The patch of the target that this binder covers is mixed in character. Strands present greasy side chains, and charged residues sit among them and along one edge. The target is a cupin type-2 domain-containing protein from an Acidobacteriota bacterium, and the binder is a nanobody, a single antibody domain that makes contact mainly through three loops, CDR1 to CDR3.

Every structure here was modelled, and every effect on binding comes from a computed interface score, not from an experiment. Whether any of these designs truly binds is unknown.

Target sequence: MSAARLERWDPKDGPPTEKRMMGLMEAEGYEVAVYAYREGTAFPPHEHSQAKCDGVLEGVLRITVGSESWDLGAGDRLYLPAGARHSAQVVGAKTVVSLDGTRW

Starting binder sequence: QVQLVESGGALVQPGGSLRLSCAASGFTVGDYPSRWYRQAPGKEREWVAGMLISPRNTSYEDSVKGRFTISRDDARNTVYLQMNSLKPEDTAVYYCNVILDGNYWGQGTQVTVSS

This is the structural model for those sequences.
């Protein structure tokens, strides 16, 4: 059973701005918070009781689920079902601006 | 000691212009996303404009698009909101917001648009 699903931004929708990405994730039923993660930030493996959507507005965030990894750049969203164990880390020197979606 | 200090709010006639400033100290403002919010009496605080770390990556609430411009002067560590074609419904306290390890807010600056 796949735990994670990656969606890339459709360029026909224009650039993936905070307003547009926030609106998309909210329309999908997520409560969204915005975070900034500096170079060197990493999150050890963890899980949530709620389904999650991790979106990236700037920078590159690597998310790992089991043996699979995704490097999320601007417009990318990774959908994690409830209970999916994952870790994350900032890739490179640029700060990541992240949209952290939770579906209750 | 992260601080954000807004200034530039004033009483102005409809059709007029103002430039709001948000002077940041304790951090480099260009390393983080910044936003402007506003709150009119009896209303909830609403997002007005945002700028990501790349200063060309901006977005605006629909009612201000084309009239307001968010920008940044990295040498002065300051974020701006240029407000043109002001309307009475733009009357509000305007707040600067920056996201670091949490949300940081300034004290607000009052904009009043009245004939």
């Amino acid at each position: 059973m796949s735990a994670a699903r990656l969606e890339r931004w459709d360029p026909k929708d224009g650039p993936p701005t905070e307003k547009r990405m926030m609106g998309l994730m909210e329309a999908e039923g997520y409560e969204v918070a915005v975070y900034a993660y500096r170079e060197g930030t990493a999150f050890p493996p963890h899980e949530h009781s709620q389904a999650k959507c991790d979106g990236v507005l700037e920078g590159v965030l690597r998310i790992t689920v089991g043996s699979e990894s995704w490097d999320l750049g601007a417009g990318d969203r990774l959908y994690l079902p409830a209970g999916a164990r994952h870790s994350a880390q900032v890739v490179g020197a640029k700060t990541v601006v992240s949209l952290d979606g939770t579906r209750w | 000691q992260v601080q954000l200090v807004e200034s530039g709010g004033a009483l102005v006639q409809p059709g007029g212009s103002l430039r709001l400033s948000c002077a940041a100290s304790g951090f480099t403002v260009g390393d983080y996303p910044s936003r402007w919010y506003r709150q009119a009496p009896g209303k909830e605080r609403e997002w007005v404009a945002g700028m990501l770390i790349s200063p060309r990556n901006t977005s605006y609430e629909d009612s201000v698009k084309g009239r307001f411009t968010i920008s940044r002067d990295d040498a002065r560590n300051t974020v701006y909101l240029q407000m043109n074609s002001l309307k009475p419904e733009d009357t509000a306290v305007y707040y600067c917001n920056v996201i670091l390890d949490g949300n940081y807010w300034g004290q607000g600056t009052q904009v009043t648009v009245s004939s």

Numbering simply runs along each chain as shown, not by an antibody scheme.

In the starting model, the middle of the patch was covered by CDR2. Binder L52 lay against target L57 and E58, while binder I53 rested on target T95 and V97. The backbones of I53 and S54 both hydrogen-bonded to target E58. From CDR1, Y32 sat against target R38, P33 against target V97, and R35 formed a salt bridge with target E18. I99 in CDR3 covered target V34 and Y35. At the charged edge, framework residue D62 paired with target K19, W47 lay against the same lysine, and the backbone of Y60 hydrogen-bonded to it. Binder K65 also came near K19, a less comfortable pairing of like charges.

This starting design was the first baseline. Each variant below carried one substitution and was compared with the best design up to that point.

## Variant 1: I53S

The first substitution, I53S, fell in CDR2. By the model, the variant was far less likely to bind, so the baseline stayed as it was. I53 had rested its side chain on target T95 and V97 while its backbone hydrogen-bonded to target E58. With serine, the model did not settle on a reliable arrangement, so no new contacts can be read. A likely reason is that serine is too small and polar to replace the greasy cover over V97.

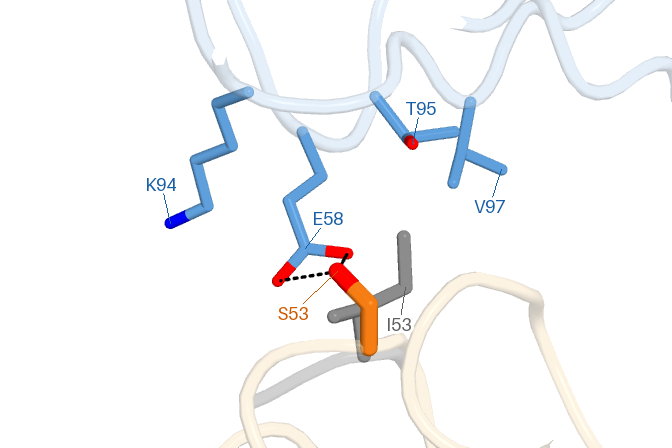
Close-up of I53S, with the old side chain in gray, the new one in orange, and target residues E58, K94, T95 and V97 in blue. Dashes in these pictures mark polar contacts in a single prediction; the discussion ignores those that don't recur across predictions.

## Variant 2: L52V

Next came L52V, one position earlier in CDR2. The substitution was predicted to destabilize the complex strongly, and the baseline was kept. L52 had packed against target L57 and E58. Valine is also greasy but shorter, and the model gave no trustworthy placement for it. The loss of size may have left L57 poorly covered, though without a dependable pose this remains a guess.

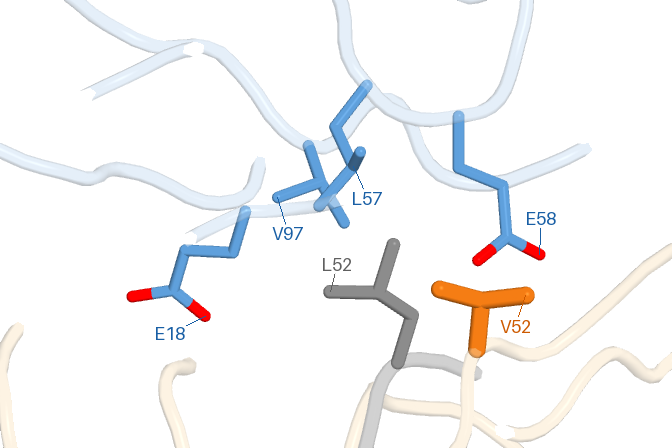
Close-up of L52V, with target residues E18, L57, E58 and V97.

## Variant 3: Y32H

The substitution Y32H was made in CDR1. It left the binder much less likely to bind, by the model, and was not carried forward. Y32 had laid its aromatic ring against target R38. Histidine has a smaller, more polar ring, and it can carry a positive charge, which would be unwelcome beside an arginine. Either feature might account for the drop, but the predicted arrangement was too uncertain to show which.

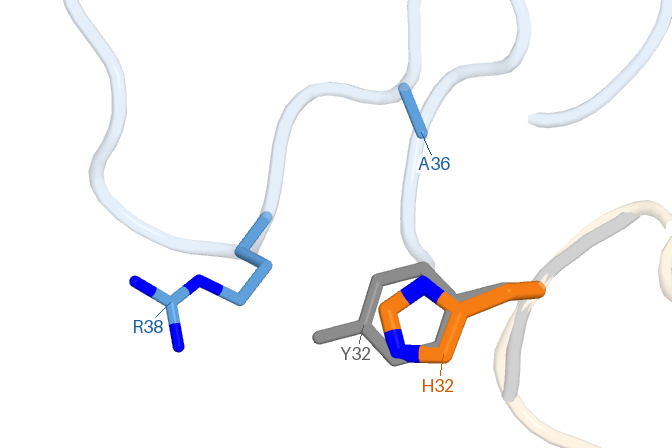
Close-up of Y32H, the variant laid onto the earlier design's pose, with target residues A36 and R38.

## Variant 4: S54D

S54D changed a CDR2 residue next to I53. This variant was more likely to bind, by the model, and it became the new baseline. The recorded contact was the same before and after: the backbone of residue 54 hydrogen-bonded to target E58. The aspartate side chain made no listed contact of its own, and its negative charge would not be expected to favor a neighboring glutamate. The contacts therefore do not explain the gain.

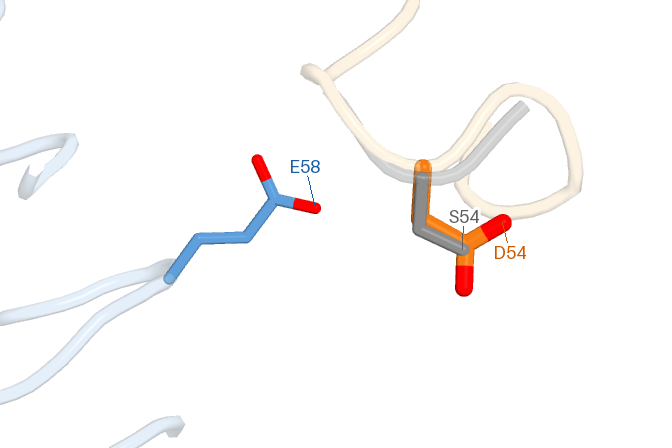
Close-up of S54D, with target residue E58.

## Variant 5: I53S, on the new baseline

I53S was made again, this time alongside D54. Once more the variant was predicted to be far less likely to bind, and the baseline did not change. Here the model did give a readable interface. The backbone hydrogen bond to target E58 survived, and the serine side chain added another to the same glutamate. What disappeared was the packing on target T95 and V97. The extra polar contact evidently did not make up for it in the prediction, which suggests that this position depends on a greasy side chain.

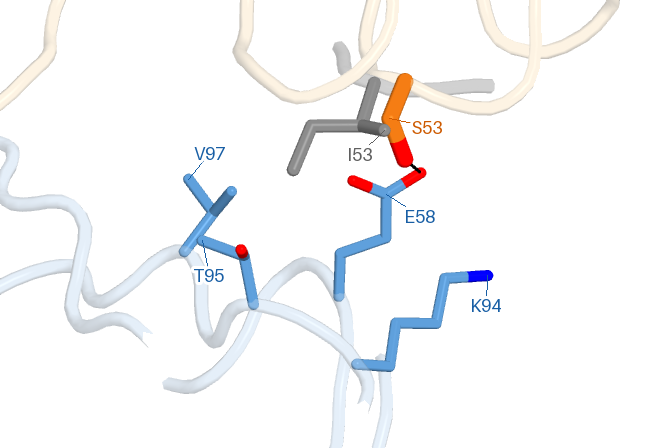
Close-up of I53S on the D54 baseline, with target residues E58, K94, T95 and V97.

## Variant 6: D54P

The substitution D54P returned to the position changed two variants earlier. It was predicted to destabilize the complex severely, so D54 was retained. In the baseline, residue 54 met target E58 through its backbone. Proline's ring stiffens the backbone and removes its N–H group, which may suit such a position badly. No dependable pose emerged, so the fate of the hydrogen bond cannot be confirmed.

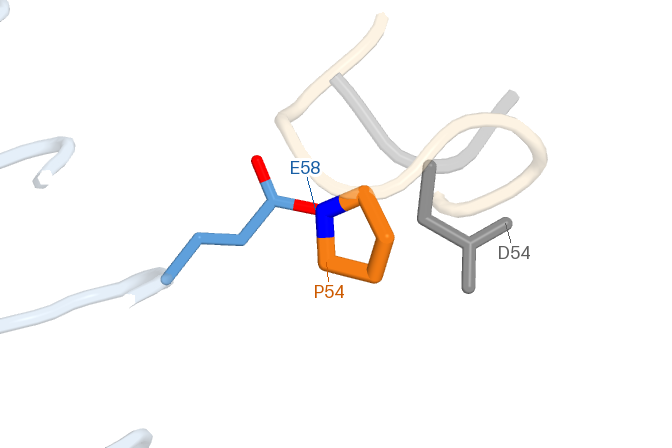
Close-up of D54P, the variant laid onto the earlier design's pose, with target residue E58.

## Variant 7: S59G

S59G was made near the end of CDR2, toward the charged edge of the site. The variant was much less likely to bind, by the model, and was set aside. The side chain of S59 had hydrogen-bonded to the backbone of target K19 and also packed against that lysine. Glycine, which has no side chain beyond a hydrogen, kept no lasting contact with the target. Two polar contacts appeared elsewhere: binder D31 formed a salt bridge with target R38, and binder N57 hydrogen-bonded to target E58. In the prediction they did not offset the damage, perhaps because the anchor at K19 had gone.

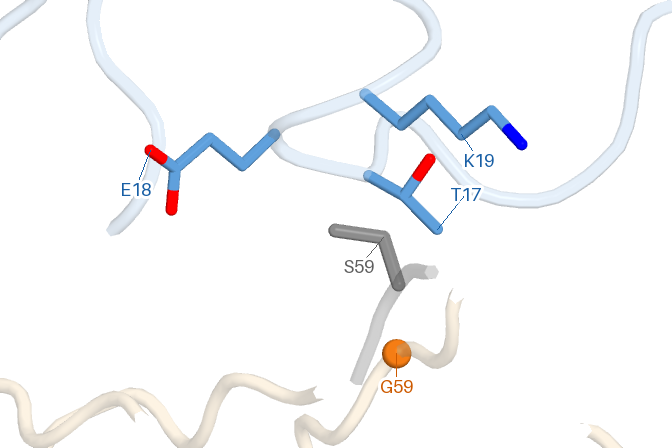
Close-up of S59G, with target residues T17, E18 and K19.

## Variant 8: T58Y

T58Y altered the CDR2 residue just before S59. The model rated the variant about as likely to bind as the baseline, which was left in place. T58 had only grazed target T17, and the much larger tyrosine did no more than that. With so little contact on either side of the exchange, a neutral result is unsurprising: the added aromatic bulk seems to have found nothing to cover.

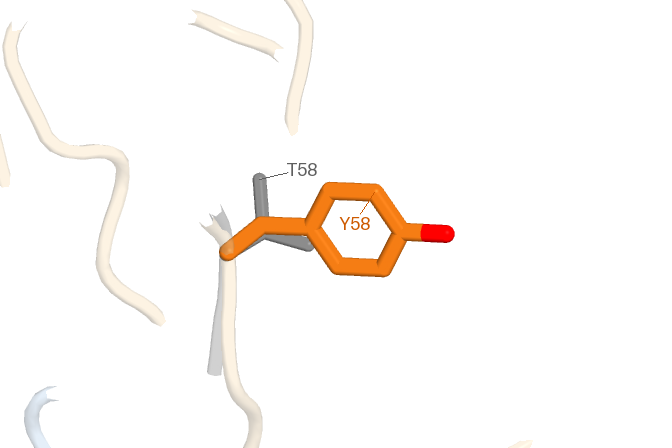
Close-up of T58Y, where no target residue is near enough to be drawn.

## Variant 9: S59N

S59N tested a second replacement at position 59. It was less likely to bind, by the model, though the drop was smaller than with glycine, and the baseline stood. Asparagine is polar like serine but larger. It lost the side-chain hydrogen bond to the backbone of target K19, along with the packing there, and rested on target T17 instead. Binder N57 again gained a hydrogen bond to target E58. The larger side chain may simply not fit the small space that serine used beside K19.

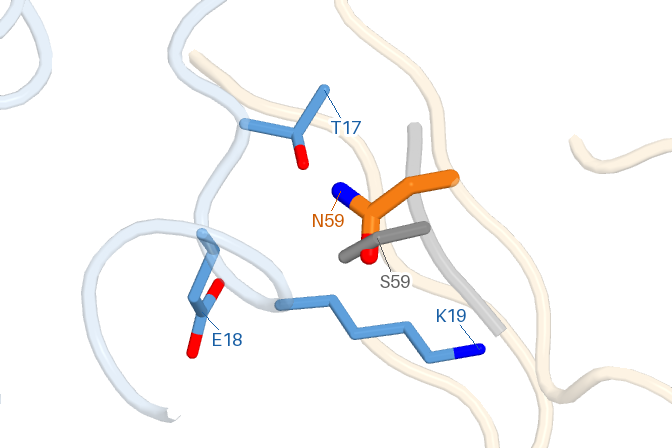
Close-up of S59N, with target residues T17, E18 and K19.

## Variant 10: T58E

With T58E, a negative charge was placed at position 58 of CDR2. The substitution was predicted to destabilize the complex, and it was not kept. As with threonine, the new side chain made only fleeting contact with target T17. The contacts therefore give no clear account of the loss. The charge itself may have been unfavorable, since the uncharged tyrosine had been tolerated here.

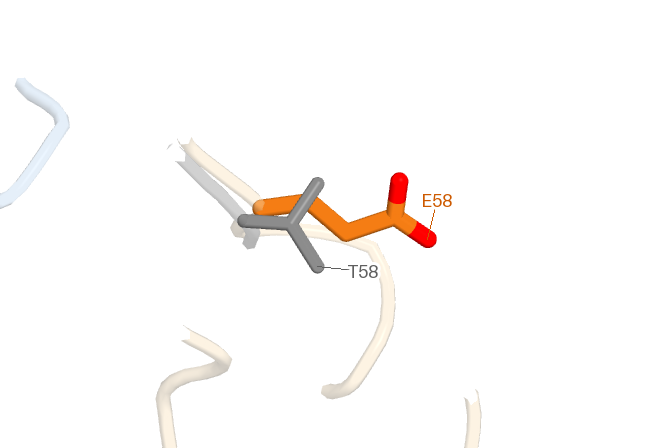
Close-up of T58E, where no target residue is near enough to be drawn.

## Variant 11: T58G

T58G removed the side chain at the same position. By the model, this variant was far less likely to bind, and T58 remained in the baseline. The size of the drop is striking for a residue that had scarcely met target T17, and the predicted arrangement was no longer reliable. Lost contact cannot explain it. Glycine makes a backbone more flexible, so the loop itself may have suffered, but the model does not show this directly.

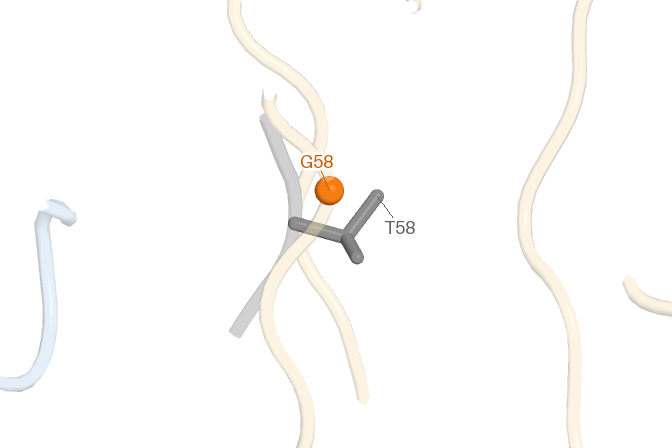
Close-up of T58G, where no target residue is near enough to be drawn.

## Variant 12: L52F

L52F put an aromatic ring at position 52 in CDR2. The complex was predicted to be strongly destabilized, and the baseline went forward unchanged. Leucine had covered target L57 and E58. Phenylalanine is greasy too, but bulkier and flat, and no believable placement resulted. Taken with the failure of the shorter valine, this hints that the space here is particular about size and shape as well as greasiness.

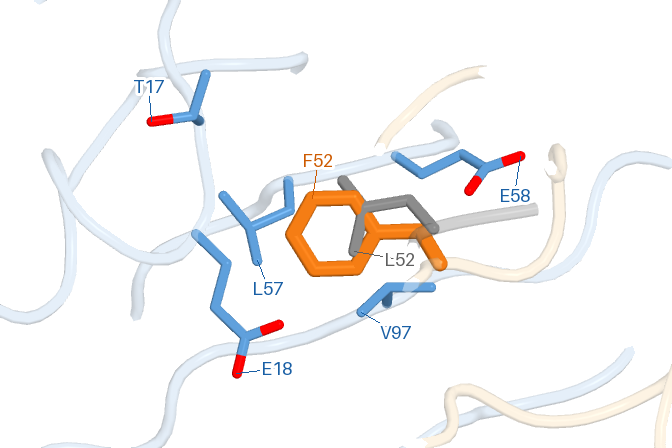
Close-up of L52F, with target residues T17, E18, L57, E58 and V97.

## Variant 13: Y32W

Y32W exchanged one aromatic residue for a larger one in CDR1. The variant was more likely to bind, by the model, and it replaced the baseline. Y32 had packed on target R38; W32 kept that contact and also reached target A36. Elsewhere, the backbone hydrogen bond from binder Y60 to target K19 was lost, yet the overall prediction still improved. The broader aromatic surface probably helped by covering more of the target.

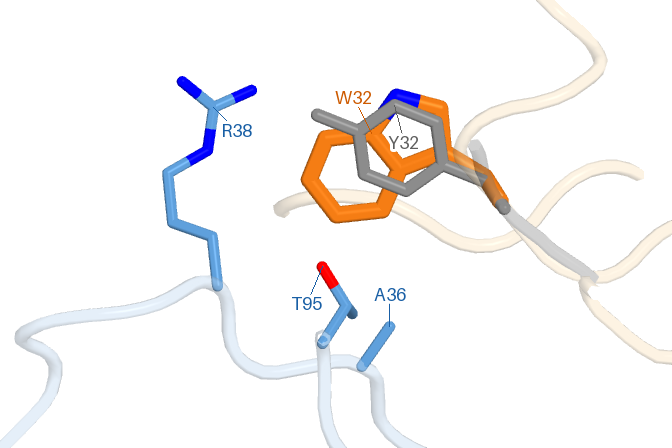
Close-up of Y32W, with target residues A36, R38 and T95.

## Variant 14: L52Q

L52Q introduced a polar side chain at position 52. It made the binder far less likely to bind, by the model, and L52 was retained. Glutamine is similar in length to leucine but carries an amide group, which is poorly matched to a greasy neighbor such as target L57. That mismatch is the likeliest reason for the loss, although the model offered no firm pose in which to check it.

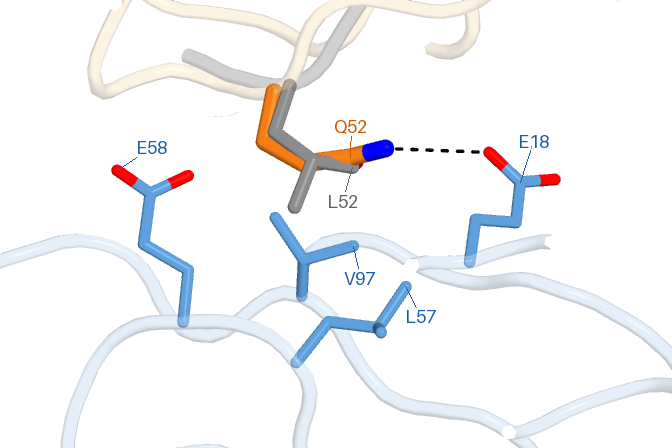
Close-up of L52Q, with target residues E18, L57, E58 and V97.

## Variant 15: I99V

I99V trimmed a greasy side chain in CDR3. The predicted likelihood of binding was essentially unchanged, and the baseline kept its isoleucine. Before and after, residue 99 packed against target V34 and Y35. Valine is slightly smaller but just as greasy, and that appears to have been enough to hold this contact.

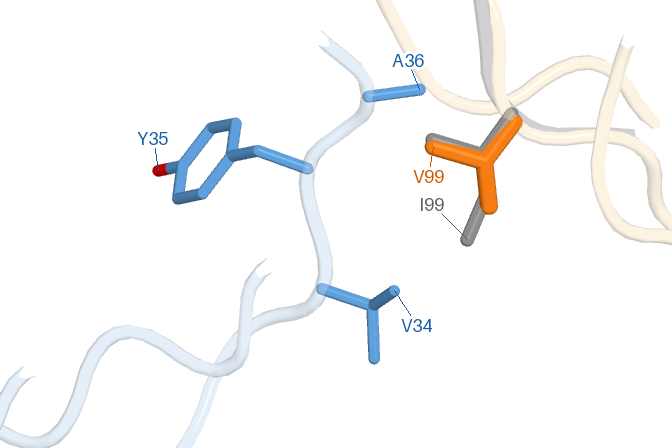
Close-up of I99V, with target residues V34, Y35 and A36.

## Variant 16: L52I

L52I exchanged leucine for its isomer, a side chain with the same atoms but a different branching. Even so, the variant was predicted to be much less likely to bind, and the baseline held. I52 still packed on target E58 but lost target L57. Two hydrogen bonds appeared elsewhere: from the side chain of binder N57 to the backbone of target P16, and from the backbone of binder Y60 to target K19. These did not rescue the prediction. The changed shape of the side chain may have cost the greasy contact with L57.

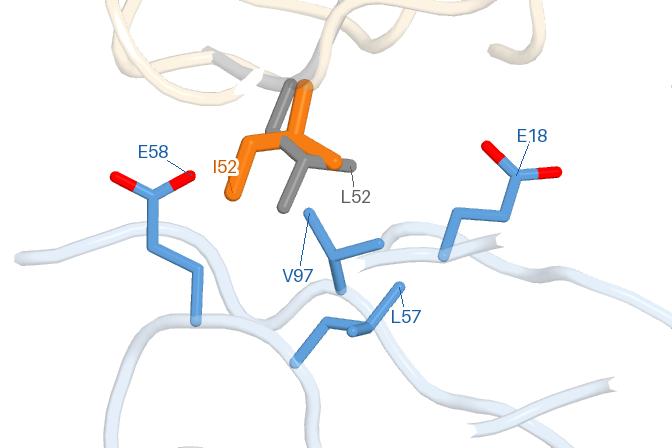
Close-up of L52I, with target residues E18, L57, E58 and V97.

## Variant 17: D31N

D31N removed a negative charge from CDR1. The model saw practically no difference in the likelihood of binding, and the baseline was not altered. D31 had only brushed target T95, and N31 made no lasting contact with the target. Since the aspartate was doing little here, losing its charge would be expected to matter little.

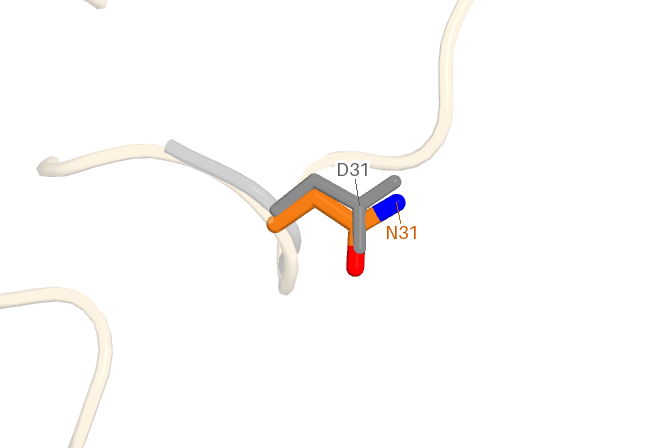
Close-up of D31N, where no target residue is near enough to be drawn.

## Variant 18: P33D

P33D placed a charged side chain in CDR1, beside W32. The substitution was predicted to destabilize the complex greatly, and P33 stayed. In the baseline, this proline packed on target A36 and V97, both uncharged and greasy. Aspartate would bring a negative charge to a surface that offers it no obvious partner, which probably explains the result. The modelled arrangement was too unsure to show where the new side chain went.

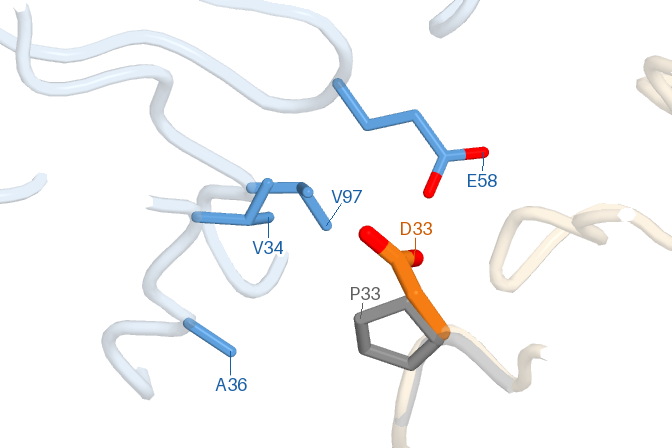
Close-up of P33D, the variant laid onto the earlier design's pose, with target residues V34, A36, E58 and V97.

## Variant 19: W32D

W32D replaced the CDR1 tryptophan with aspartate. By the model, the variant was far less likely to bind, and W32 was kept. The new side chain did find a partner, forming a salt bridge with target R38. However, the packing on target A36 and R38 was gone. One salt bridge seems to have been a poor exchange for the broad aromatic cover that tryptophan gave.

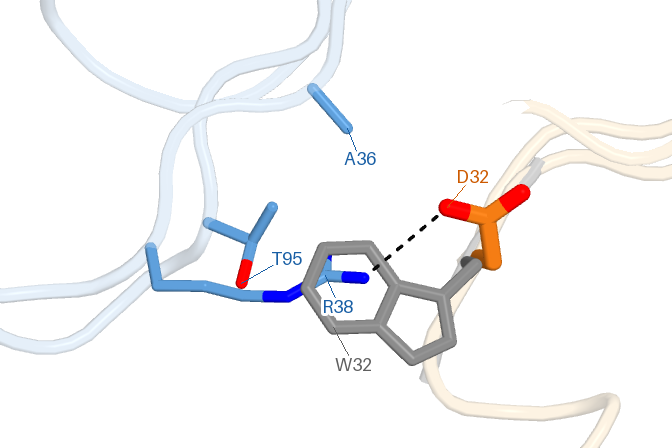
Close-up of W32D, with target residues A36, R38 and T95.

## The best design

The best design overall carried two substitutions relative to the start, S54D and Y32W. It was predicted to be far more likely to bind than the starting design, and its modelled interface was a confident one.

Final binder sequence: QVQLVESGGALVQPGGSLRLSCAASGFTVGDWPSRWYRQAPGKEREWVAGMLIDPRNTSYEDSVKGRFTISRDDARNTVYLQMNSLKPEDTAVYYCNVILDGNYWGQGTQVTVSS

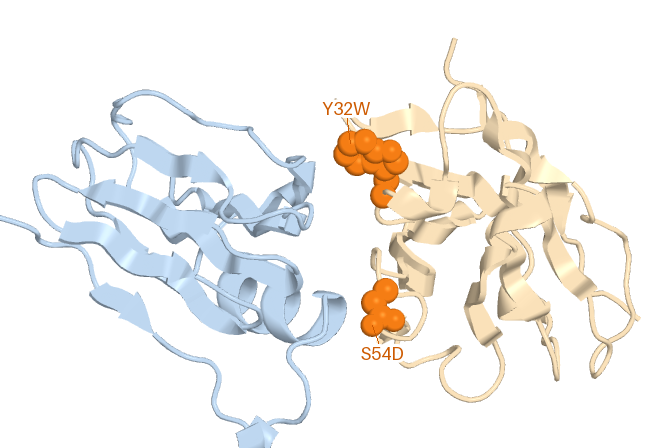
The whole final complex, with the target in pale blue, the binder in pale orange, and the side chains that differ from the start shown as orange spheres.

## What this target wants from a binder

The predictions favor a greasy center that fits closely. Position 52 was the strictest: leucine, covering target L57 and E58, outdid valine, isoleucine, phenylalanine and glutamine, all by a wide margin. Position 53 needs a greasy side chain over target T95 and V97. Serine failed there twice, even when it gained a hydrogen bond to target E58. Position 99 was more forgiving, with isoleucine and valine serving equally well against target V34 and Y35.

In CDR1, position 32 favors a large aromatic residue over target A36 and R38. Tryptophan was preferred to tyrosine, while histidine and aspartate did badly. Beside it, proline at position 33 suits the greasy surface of target A36 and V97, and a negative charge there is best avoided.

At the charged edge, position 59 favors serine, small enough to fit and able to hydrogen-bond to the backbone of target K19. Glycine and asparagine both lost that bond. The salt bridges from binder R35 to target E18 and from binder D62 to target K19 look sensible, but neither was tested by substitution.

Two lessons carry more doubt. At position 54, aspartate was favored over serine and proline was harmful, yet the contacts do not show why aspartate helped. At position 58, which hardly meets the target, threonine and tyrosine were equivalent, glutamate was worse and glycine much worse, so a residue with little contact can still matter. Position 31 accepted aspartate or asparagine alike.

The broadest caution is that new polar contacts did not make up for lost packing at positions 32, 52 and 53. For this target, the predictions favor protecting the greasy core first and adding hydrogen bonds or salt bridges only where they leave it intact.